The target was a DUF2795 domain-containing protein from unclassified Candidatus Melainabacteria.

Target sequence: MGERGPLPGHAYGAAAVASIFKNADFPMSKDDIMQKYGDREIEYTKGNPVKVKDVLSNIPSETFNSPADLEHAFHEKLS

Starting nanobody (VHH), numbered sequentially along the chain: EVQLLESGGGLVQAGDSLRLSCAASGRTDSLNIMGWFRQAPGKEREFVAAITVISGSTYYADSVKGRFTISRDNAKNTVYLQMNSLKPEDTAIYYCAASSLFLGPRRLRDGEFDYWGQGTQVTVSS

Computed backbone of the complex, before any changes:
Amino acid sequence: MGERGPLPGHAYGAAAVASIFKNADFPMSKDDIMQKYGDREIEYTKGNPVKVKDVLSNIPSETFNSPADLEHAFHEKLS
Amino acid sequence: EVQLLESGGGLVQAGDSLRLSCAASGRTDSLNIMGWFRQAPGKEREFVAAITVISGSTYYADSVKGRFTISRDNAKNTVYLQMNSLKPEDTAIYYCAASSLFLGPRRLRDGEFDYWGQGTQVTVSS
């Protein structure tokens, strides 16, 4: 019952970050990301979709200057 | 290391409520998720509920949704399981568990949890 995958055409890793945040204008504050994307699930690692807020809540950075900064944060926590 | 100490188990009647507690101690700063599993006689240990430590996201097994509520007191490193409308089928040893991994709902299984309590017996008589 609680096993739901991402929709068809989903991506993993850096591609998942790019897909989720494709319309984001950087730099963004962590608070803005949490408000706008926090409840979105990201399947950075295959088989483990997690909420954006669950990962970013554990990162001390307050601002992300680029999609690469954000990808790095996901990589650090999920790899 | 991390140590988990459960309390609150007991013998109750069907329809009653019971609240379990799990206090975490030791090097708890690495924990990302805490939760509860249970094992009834002759059955495999199964997932019950989990809560993410910082963000507070909650997840429940279908069999307990609407009846059980997991919560956390951040100041005390303590997780609670409020069990309402208990049924004889809820009879089991309840284990507190914690993990340093970031686990989503599809990976909430006992092999993903690093730390375990000793278990507390919950018995629901009809």

All structures and binding effects described here were computed, and none was measured.

The first step, I54H+P105R, was predicted to bind more tightly than the starting design. In CDR2, His54 rested against target Ser57 and Asn58 as isoleucine had, and added a hydrogen bond to Asn58. In CDR3, Pro105 had only grazed target Glu41 and Pro49, whereas Arg105 formed a salt bridge with Glu41. A hydrogen bond to target Asp54 also passed from binder Tyr59 to Thr52. Both replacements gave a polar target residue a complementary partner, though their contributions could not be separated. This variant became the incumbent, the design on which further replacements were made.

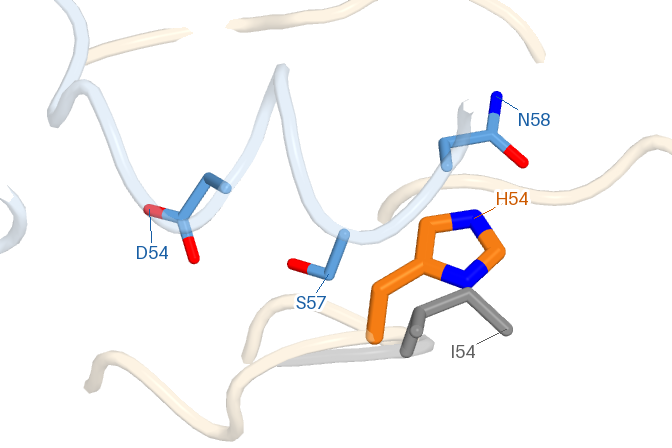
I54H beside target Asp54, Ser57 and Asn58, with the old side chain in gray, the new one in orange and target residues in blue. Each close-up shows one of several predicted models, with close polar atoms joined by dashes; a bond that most other predictions lack is treated as absent in the text.

T52Q+S57D gave a predicted loss and was dropped. Binder Thr52 and Ser57, both in CDR2, had hydrogen-bonded to Asp54 on a target helix, and neither new residue did so, although binder Tyr59 regained its bond. Asp57 formed salt bridges with target Lys51 and Lys53 but put a negative charge near Asp54, and binder Arg106 lost its salt bridge to target Glu43. Repulsion and the lost bonds probably outweighed the new pairings.

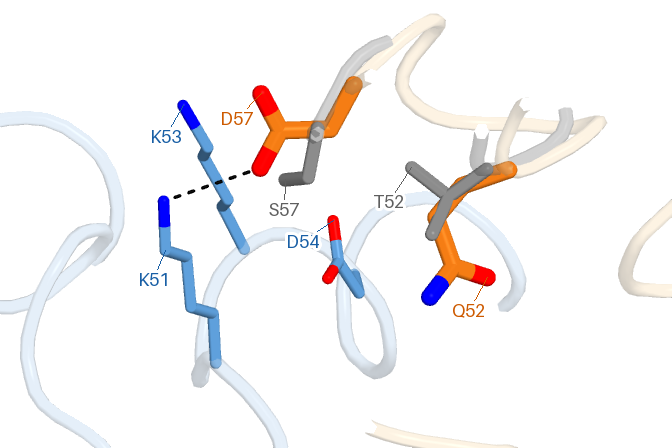
T52Q+S57D with target Lys51, Lys53 and Asp54.

S55F+R106S was expected to hurt greatly and was rejected. Binder Ser55 had touched target Lys53 and hydrogen-bonded to Asp54, while binder Arg106 had paired with target Glu43 and lain against Pro49. The variant could not be placed reliably on the target, so its contacts were unknown. Crowding of the helix by phenylalanine was one possible cause.

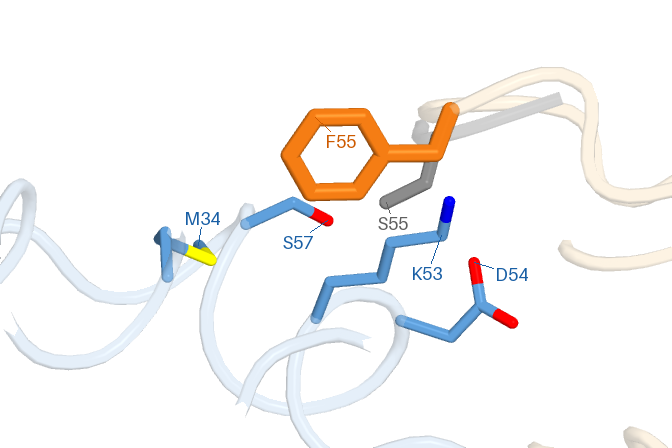
S55F near target Met34, Lys53, Asp54 and Ser57.

F102L brought a predicted gain and was carried forward. In CDR3, Phe102 had nestled among target Asp54, Val55, Asn58, Lys77 and Leu78, with its backbone hydrogen-bonded to target Asn48. Leucine preserved all of this except the contact with Asn58. No new contact explained the gain, but a smaller, more flexible hydrophobic side chain may have fitted better between these mostly helical residues.

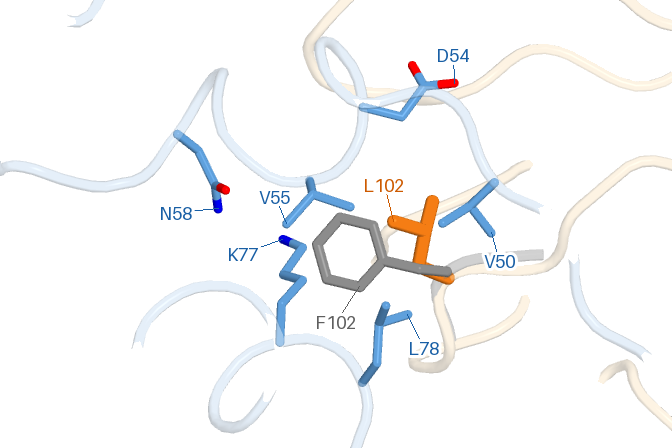
F102L among target Asp54, Val55, Asn58, Lys77 and Leu78.

With S55A, the nanobody was predicted to bind more tightly, and the replacement joined the incumbent. Alanine gave up the serine's hydrogen bond to target Asp54 and sat against both Lys53 and Asp54. A hydroxyl group must shed water to enter an interface, and the bond made by this one may not have repaid that cost.

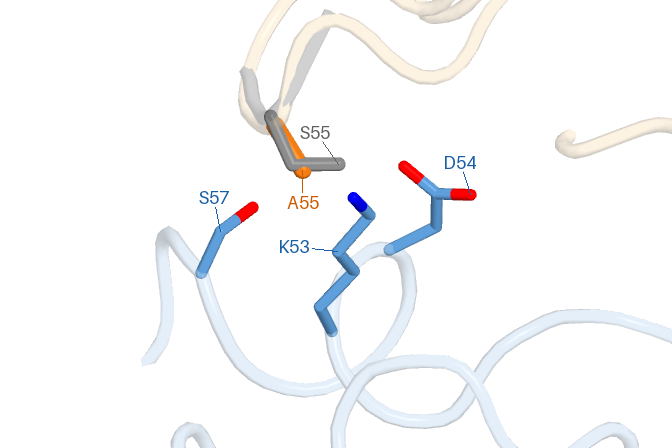
S55A beside target Lys53, Asp54 and Ser57.

I33V left predicted binding about the same and was not retained. Neither isoleucine nor valine at this CDR1 position stayed in contact with the target, consistent with the removal of a methyl group mattering little.

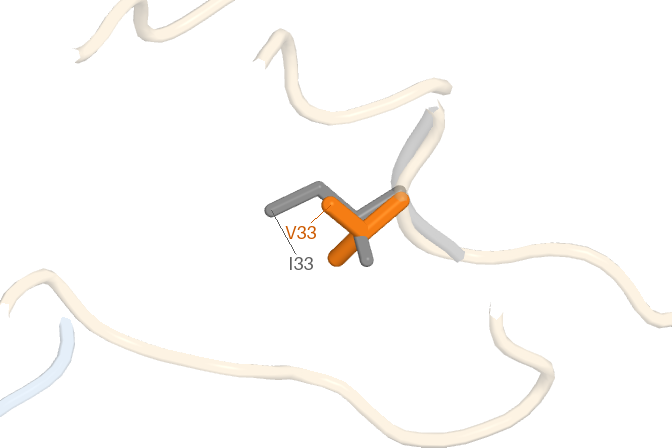
I33V, with no target residue near enough to be drawn.

A55I produced a large predicted loss, so alanine stayed. Isoleucine kept the contacts with target Lys53 and Asp54 and also reached target Ser57. The extra contact evidently did not mean a better fit: a bulkier, beta-branched side chain probably crowded a spot where CDR2 lay close against the target helix.

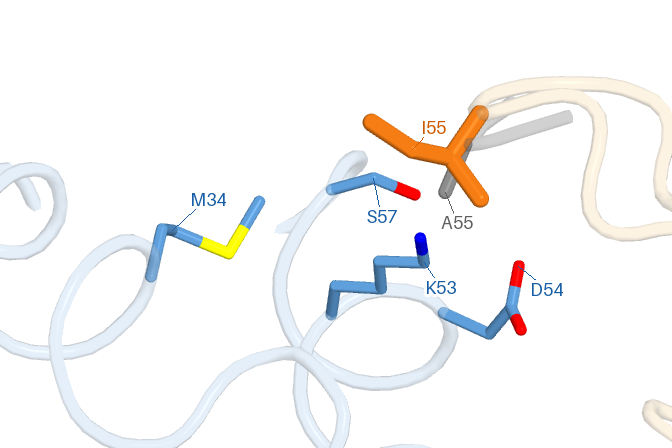
A55I with target Met34, Lys53, Asp54 and Ser57.

The L103N+R106Y variant was predicted to bind far more weakly and was discarded. In CDR3, Asn103 only brushed target Asn48 and Val50, as leucine had. Tyr106 remained against target Pro49 but could not replace the salt bridge to Glu43. Nearby, binder Arg105 lost its close packing with target Glu41, and binder Leu102 gained contact with target Val50. Poorer engagement of the glutamates may have contributed, as may the added polarity at position 103.

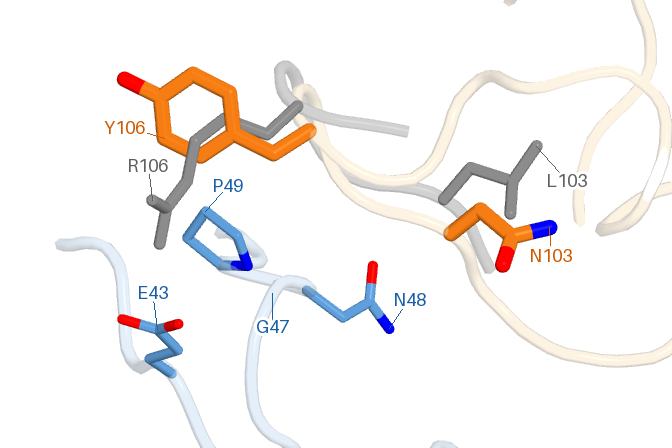
L103N+R106Y near target Glu43, Gly47, Asn48 and Pro49.

G104Y was expected to hurt severely, and the incumbent stood. The backbone of Gly104 in CDR3 had hydrogen-bonded to Asn48 in a target loop, and with tyrosine no dependable binding arrangement emerged. Glycine allows close approach and unusual backbone angles, either of which a large ring could have prevented.

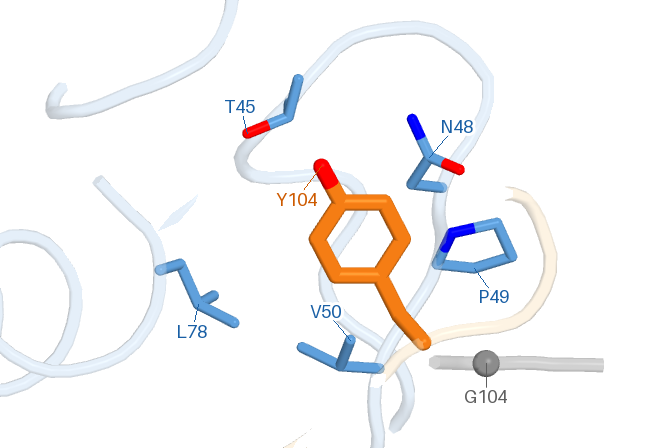
G104Y with target Thr45, Asn48, Pro49, Val50 and Leu78.

H54D+A55R+L102F+R105M gave a large predicted loss and was set aside. The complex was too uncertain for new contacts to be assigned. The step removed the histidine that bonded to target Asn58 and the arginine that paired with target Glu41, undid the favorable change at binder position 102, and put a long cation where Ala55 had met target Lys53. Any of these could have contributed.

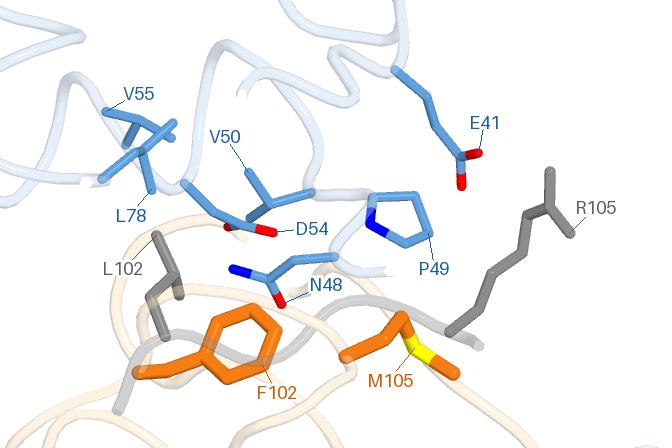
L102F+R105M with target Glu41, Asn48, Val50, Asp54, Val55 and Leu78.

G104A was predicted to bind much more weakly, and glycine was kept. Ala104 retained the backbone hydrogen bond to target Asn48 and added contacts with Pro49 and Val50, while binder Leu102 also reached Val50. However, binder Arg105 no longer lay snugly against target Glu41, nor Arg106 against target Pro49. Even a methyl group therefore seemed enough to disturb the seating of the neighboring CDR3 residues.

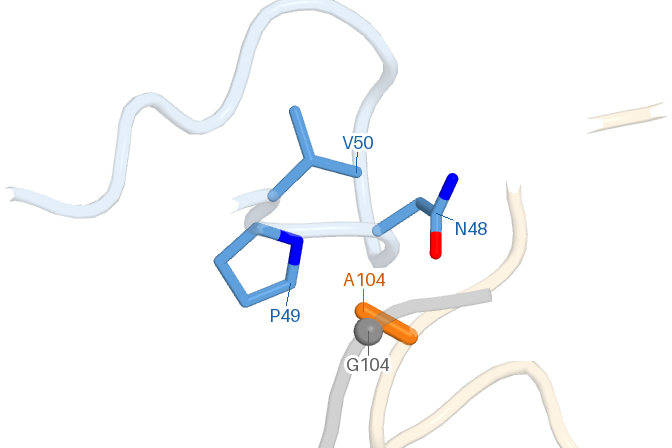
G104A beside target Asn48, Pro49 and Val50.

Y59W made no appreciable predicted difference and was not adopted. Tyr59 in CDR2 had only skimmed target Lys51 and Asp54, and tryptophan had just a glancing contact with Asp54. Binder Leu102 picked up target Val50 without evident benefit. Position 59 appeared peripheral enough to accept a larger ring.

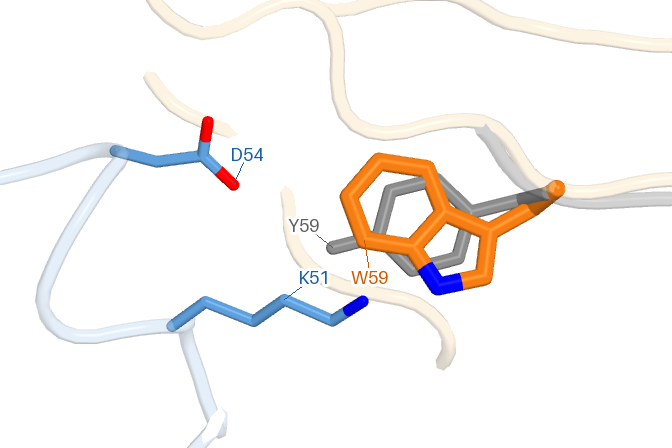
Y59W near target Lys51 and Asp54.

For A55Y+S57L+L102I+R106Y, the predicted loss was large, and the incumbent was unchanged. Tyr55 lay against target Met34, Lys53 and Ser57, and Leu57 exchanged a hydrogen bond to target Asp54 for nonpolar contact with Lys51, Lys53 and Asp54. Ile102 kept its backbone bond and its contacts with target Val55 and Leu78, gaining Val50 but losing Asp54 and Lys77. Tyr106 lacked the salt bridge to target Glu43, and binder Arg105 sat less closely on target Glu41. No single cause was isolated, but the erosion of interactions around Asp54 was a plausible one.

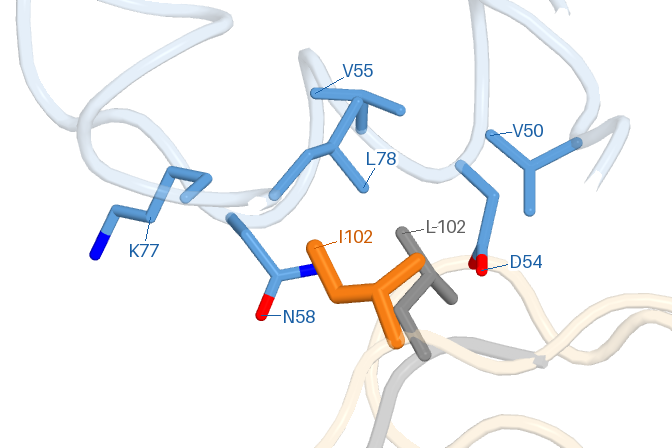
L102I among target Val50, Asp54, Val55, Lys77 and Leu78.

N32D was predicted to be roughly neutral and was left out. At this CDR1 position, a hydrogen bond to target Lys77 became a salt bridge, and binder Leu102 again gained contact with target Val50. The attraction between the charges may have been offset by the greater cost of stripping water from a carboxylate.

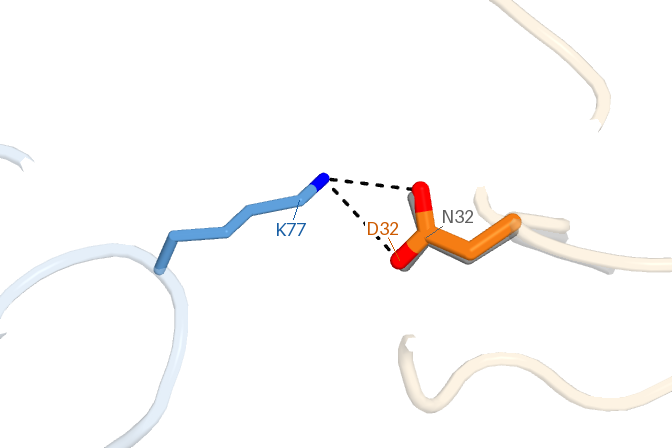
N32D beside target Lys77.

A large predicted loss followed S57R, which was rejected. Binder Ser57 had hydrogen-bonded to target Asp54, and the arginine variant had no well-defined position on the target. Although arginine might have paired with Asp54, it was probably too long for the site and would have brought positive charge near target Lys51 and Lys53.

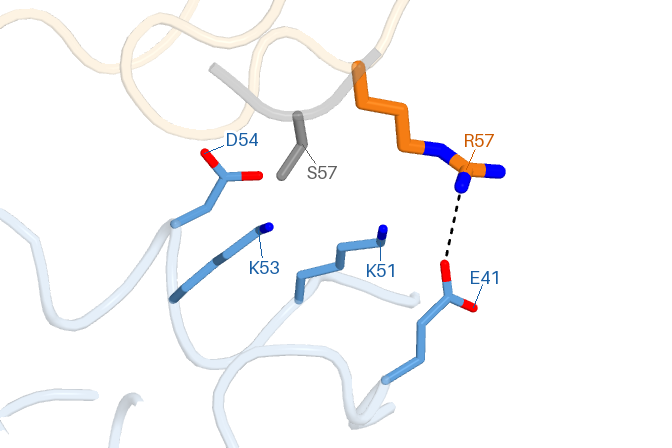
S57R with target Glu41, Lys51, Lys53 and Asp54.

T52A+A55R+G104N+R106Y was expected to hurt badly and was not kept. No trustworthy model of the complex resulted. The replacements removed the Thr52 hydroxyl that bonded to target Asp54 and the Arg106 charge that paired with target Glu43. They also enlarged binder positions 55 and 104, where added bulk alone had already been costly, although this step could not apportion the blame.

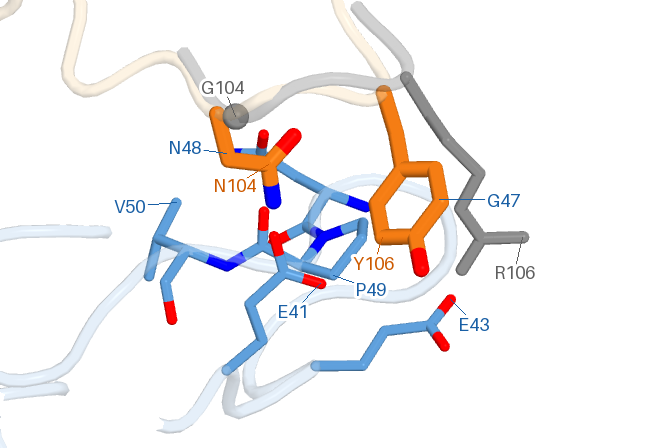
G104N+R106Y laid onto the earlier design's pose, with target Glu43, Asn48, Pro49 and Val50.

On its own, A55R was predicted to bind far more weakly, and alanine again stayed. Ala55 had fitted against target Lys53 and Asp54, whereas the arginine variant could not be positioned with confidence. Size was the simplest explanation shared with isoleucine, perhaps compounded by repulsion from Lys53. This replacement could thus have sufficed to spoil both earlier combinations containing it.

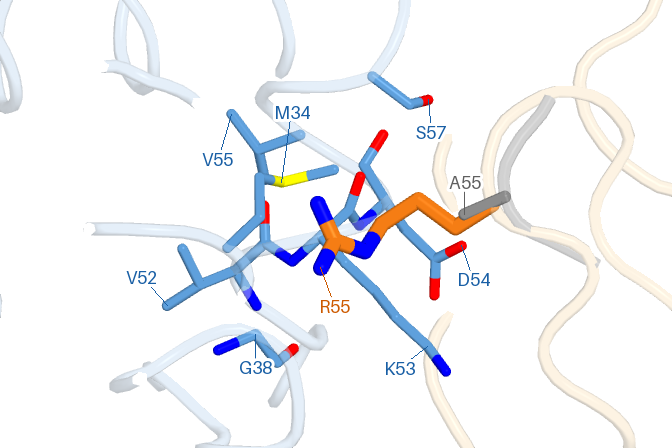
A55R laid onto the earlier design's pose, with target Met34, Lys53, Asp54 and Ser57.

I33V+L103F+R106L+E112N was expected to help, and all four replacements entered the incumbent. Binder positions 33 and 112, the latter in CDR3, had no persistent target contact before or after, and Phe103 touched target Asn48 and Val50 as lightly as leucine had. Leu106 stayed against target Pro49 while giving up the salt bridge to Glu43, so that bridge was dispensable in this setting. Binder Arg107 traded simple contact with target Gly47 for hydrogen bonds to the backbone of Lys46 and Gly47. This better hold on the target loop may have explained the gain, but no one replacement could be credited.

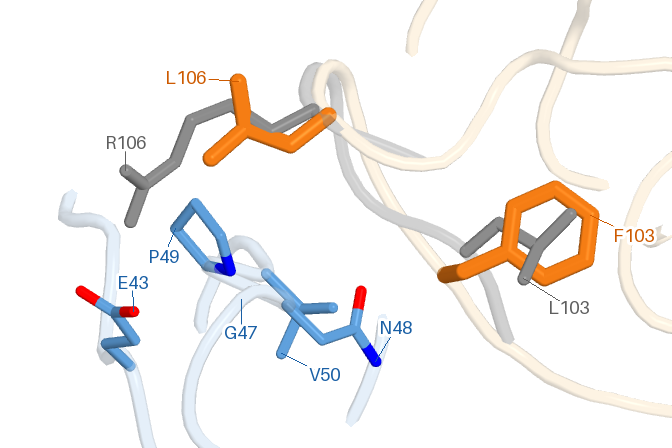
L103F+R106L with target Glu43, Gly47, Asn48, Pro49 and Val50.

T52R+A55S led to a large predicted loss and was discarded. Binder Thr52 had hydrogen-bonded to target Asp54, with Ala55 resting on target Lys53 and Asp54, and the variant's placement was too uncertain to interpret. Because serine at position 55 had been compatible with a defined complex earlier, the bulky Arg52 was the likelier cause, though it was not tested alone.

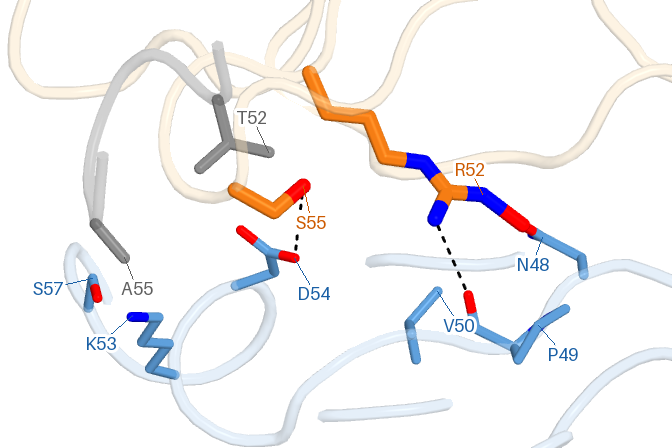
T52R+A55S near target Asn48, Val50, Lys53, Asp54 and Ser57.

The best design overall carried I33V+I54H+S55A+F102L+L103F+P105R+R106L+E112N. It was predicted to bind far more tightly than the starting nanobody, and its interface was modelled with confidence.

Final sequence: EVQLLESGGGLVQAGDSLRLSCAASGRTDSLNVMGWFRQAPGKEREFVAAITVHAGSTYYADSVKGRFTISRDNAKNTVYLQMNSLKPEDTAIYYCAASSLLFGRLRLRDGNFDYWGQGTQVTVSS

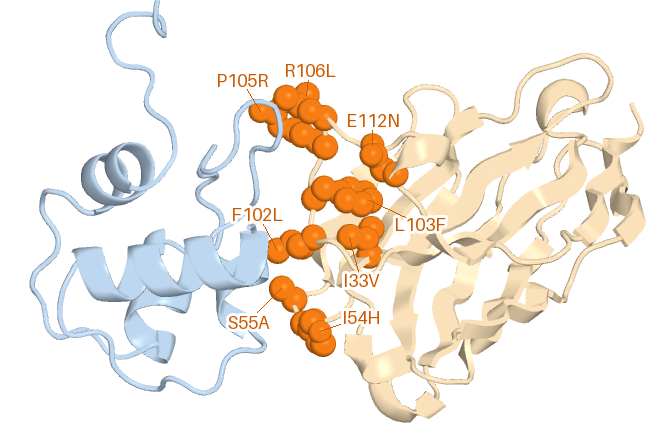
The whole final complex, with the target in pale blue, the binder in pale orange and side chains that differ from the start as orange spheres.

Taken together, the predictions favored a compact CDR2 against the target helix bearing Lys53 and Asp54. This meant short hydroxyl side chains at binder positions 52 and 57 to hydrogen-bond with target Asp54, and alanine at position 55. Histidine at binder position 54 bonded to target Asn58 and arginine at 105 paired with target Glu41, although these were favored only as a pair. In CDR1, either asparagine or aspartate at position 32 served target Lys77.

In CDR3, the predictions favored leucine at 102 against target Val55 and Leu78, and glycine at 104, with both backbones bonded to target Asn48. Arginine or leucine at 106 covered target Pro49, and binder Arg107 held the target backbone at Lys46 and Gly47. The predictions argued against bulk at binder position 55, any of the side chains tried at 104, and arginine at 57. On the weaker evidence of combined replacements, they also disfavored replacing Thr52, placing a negative charge beside target Asp54, and putting tyrosine at binder position 106.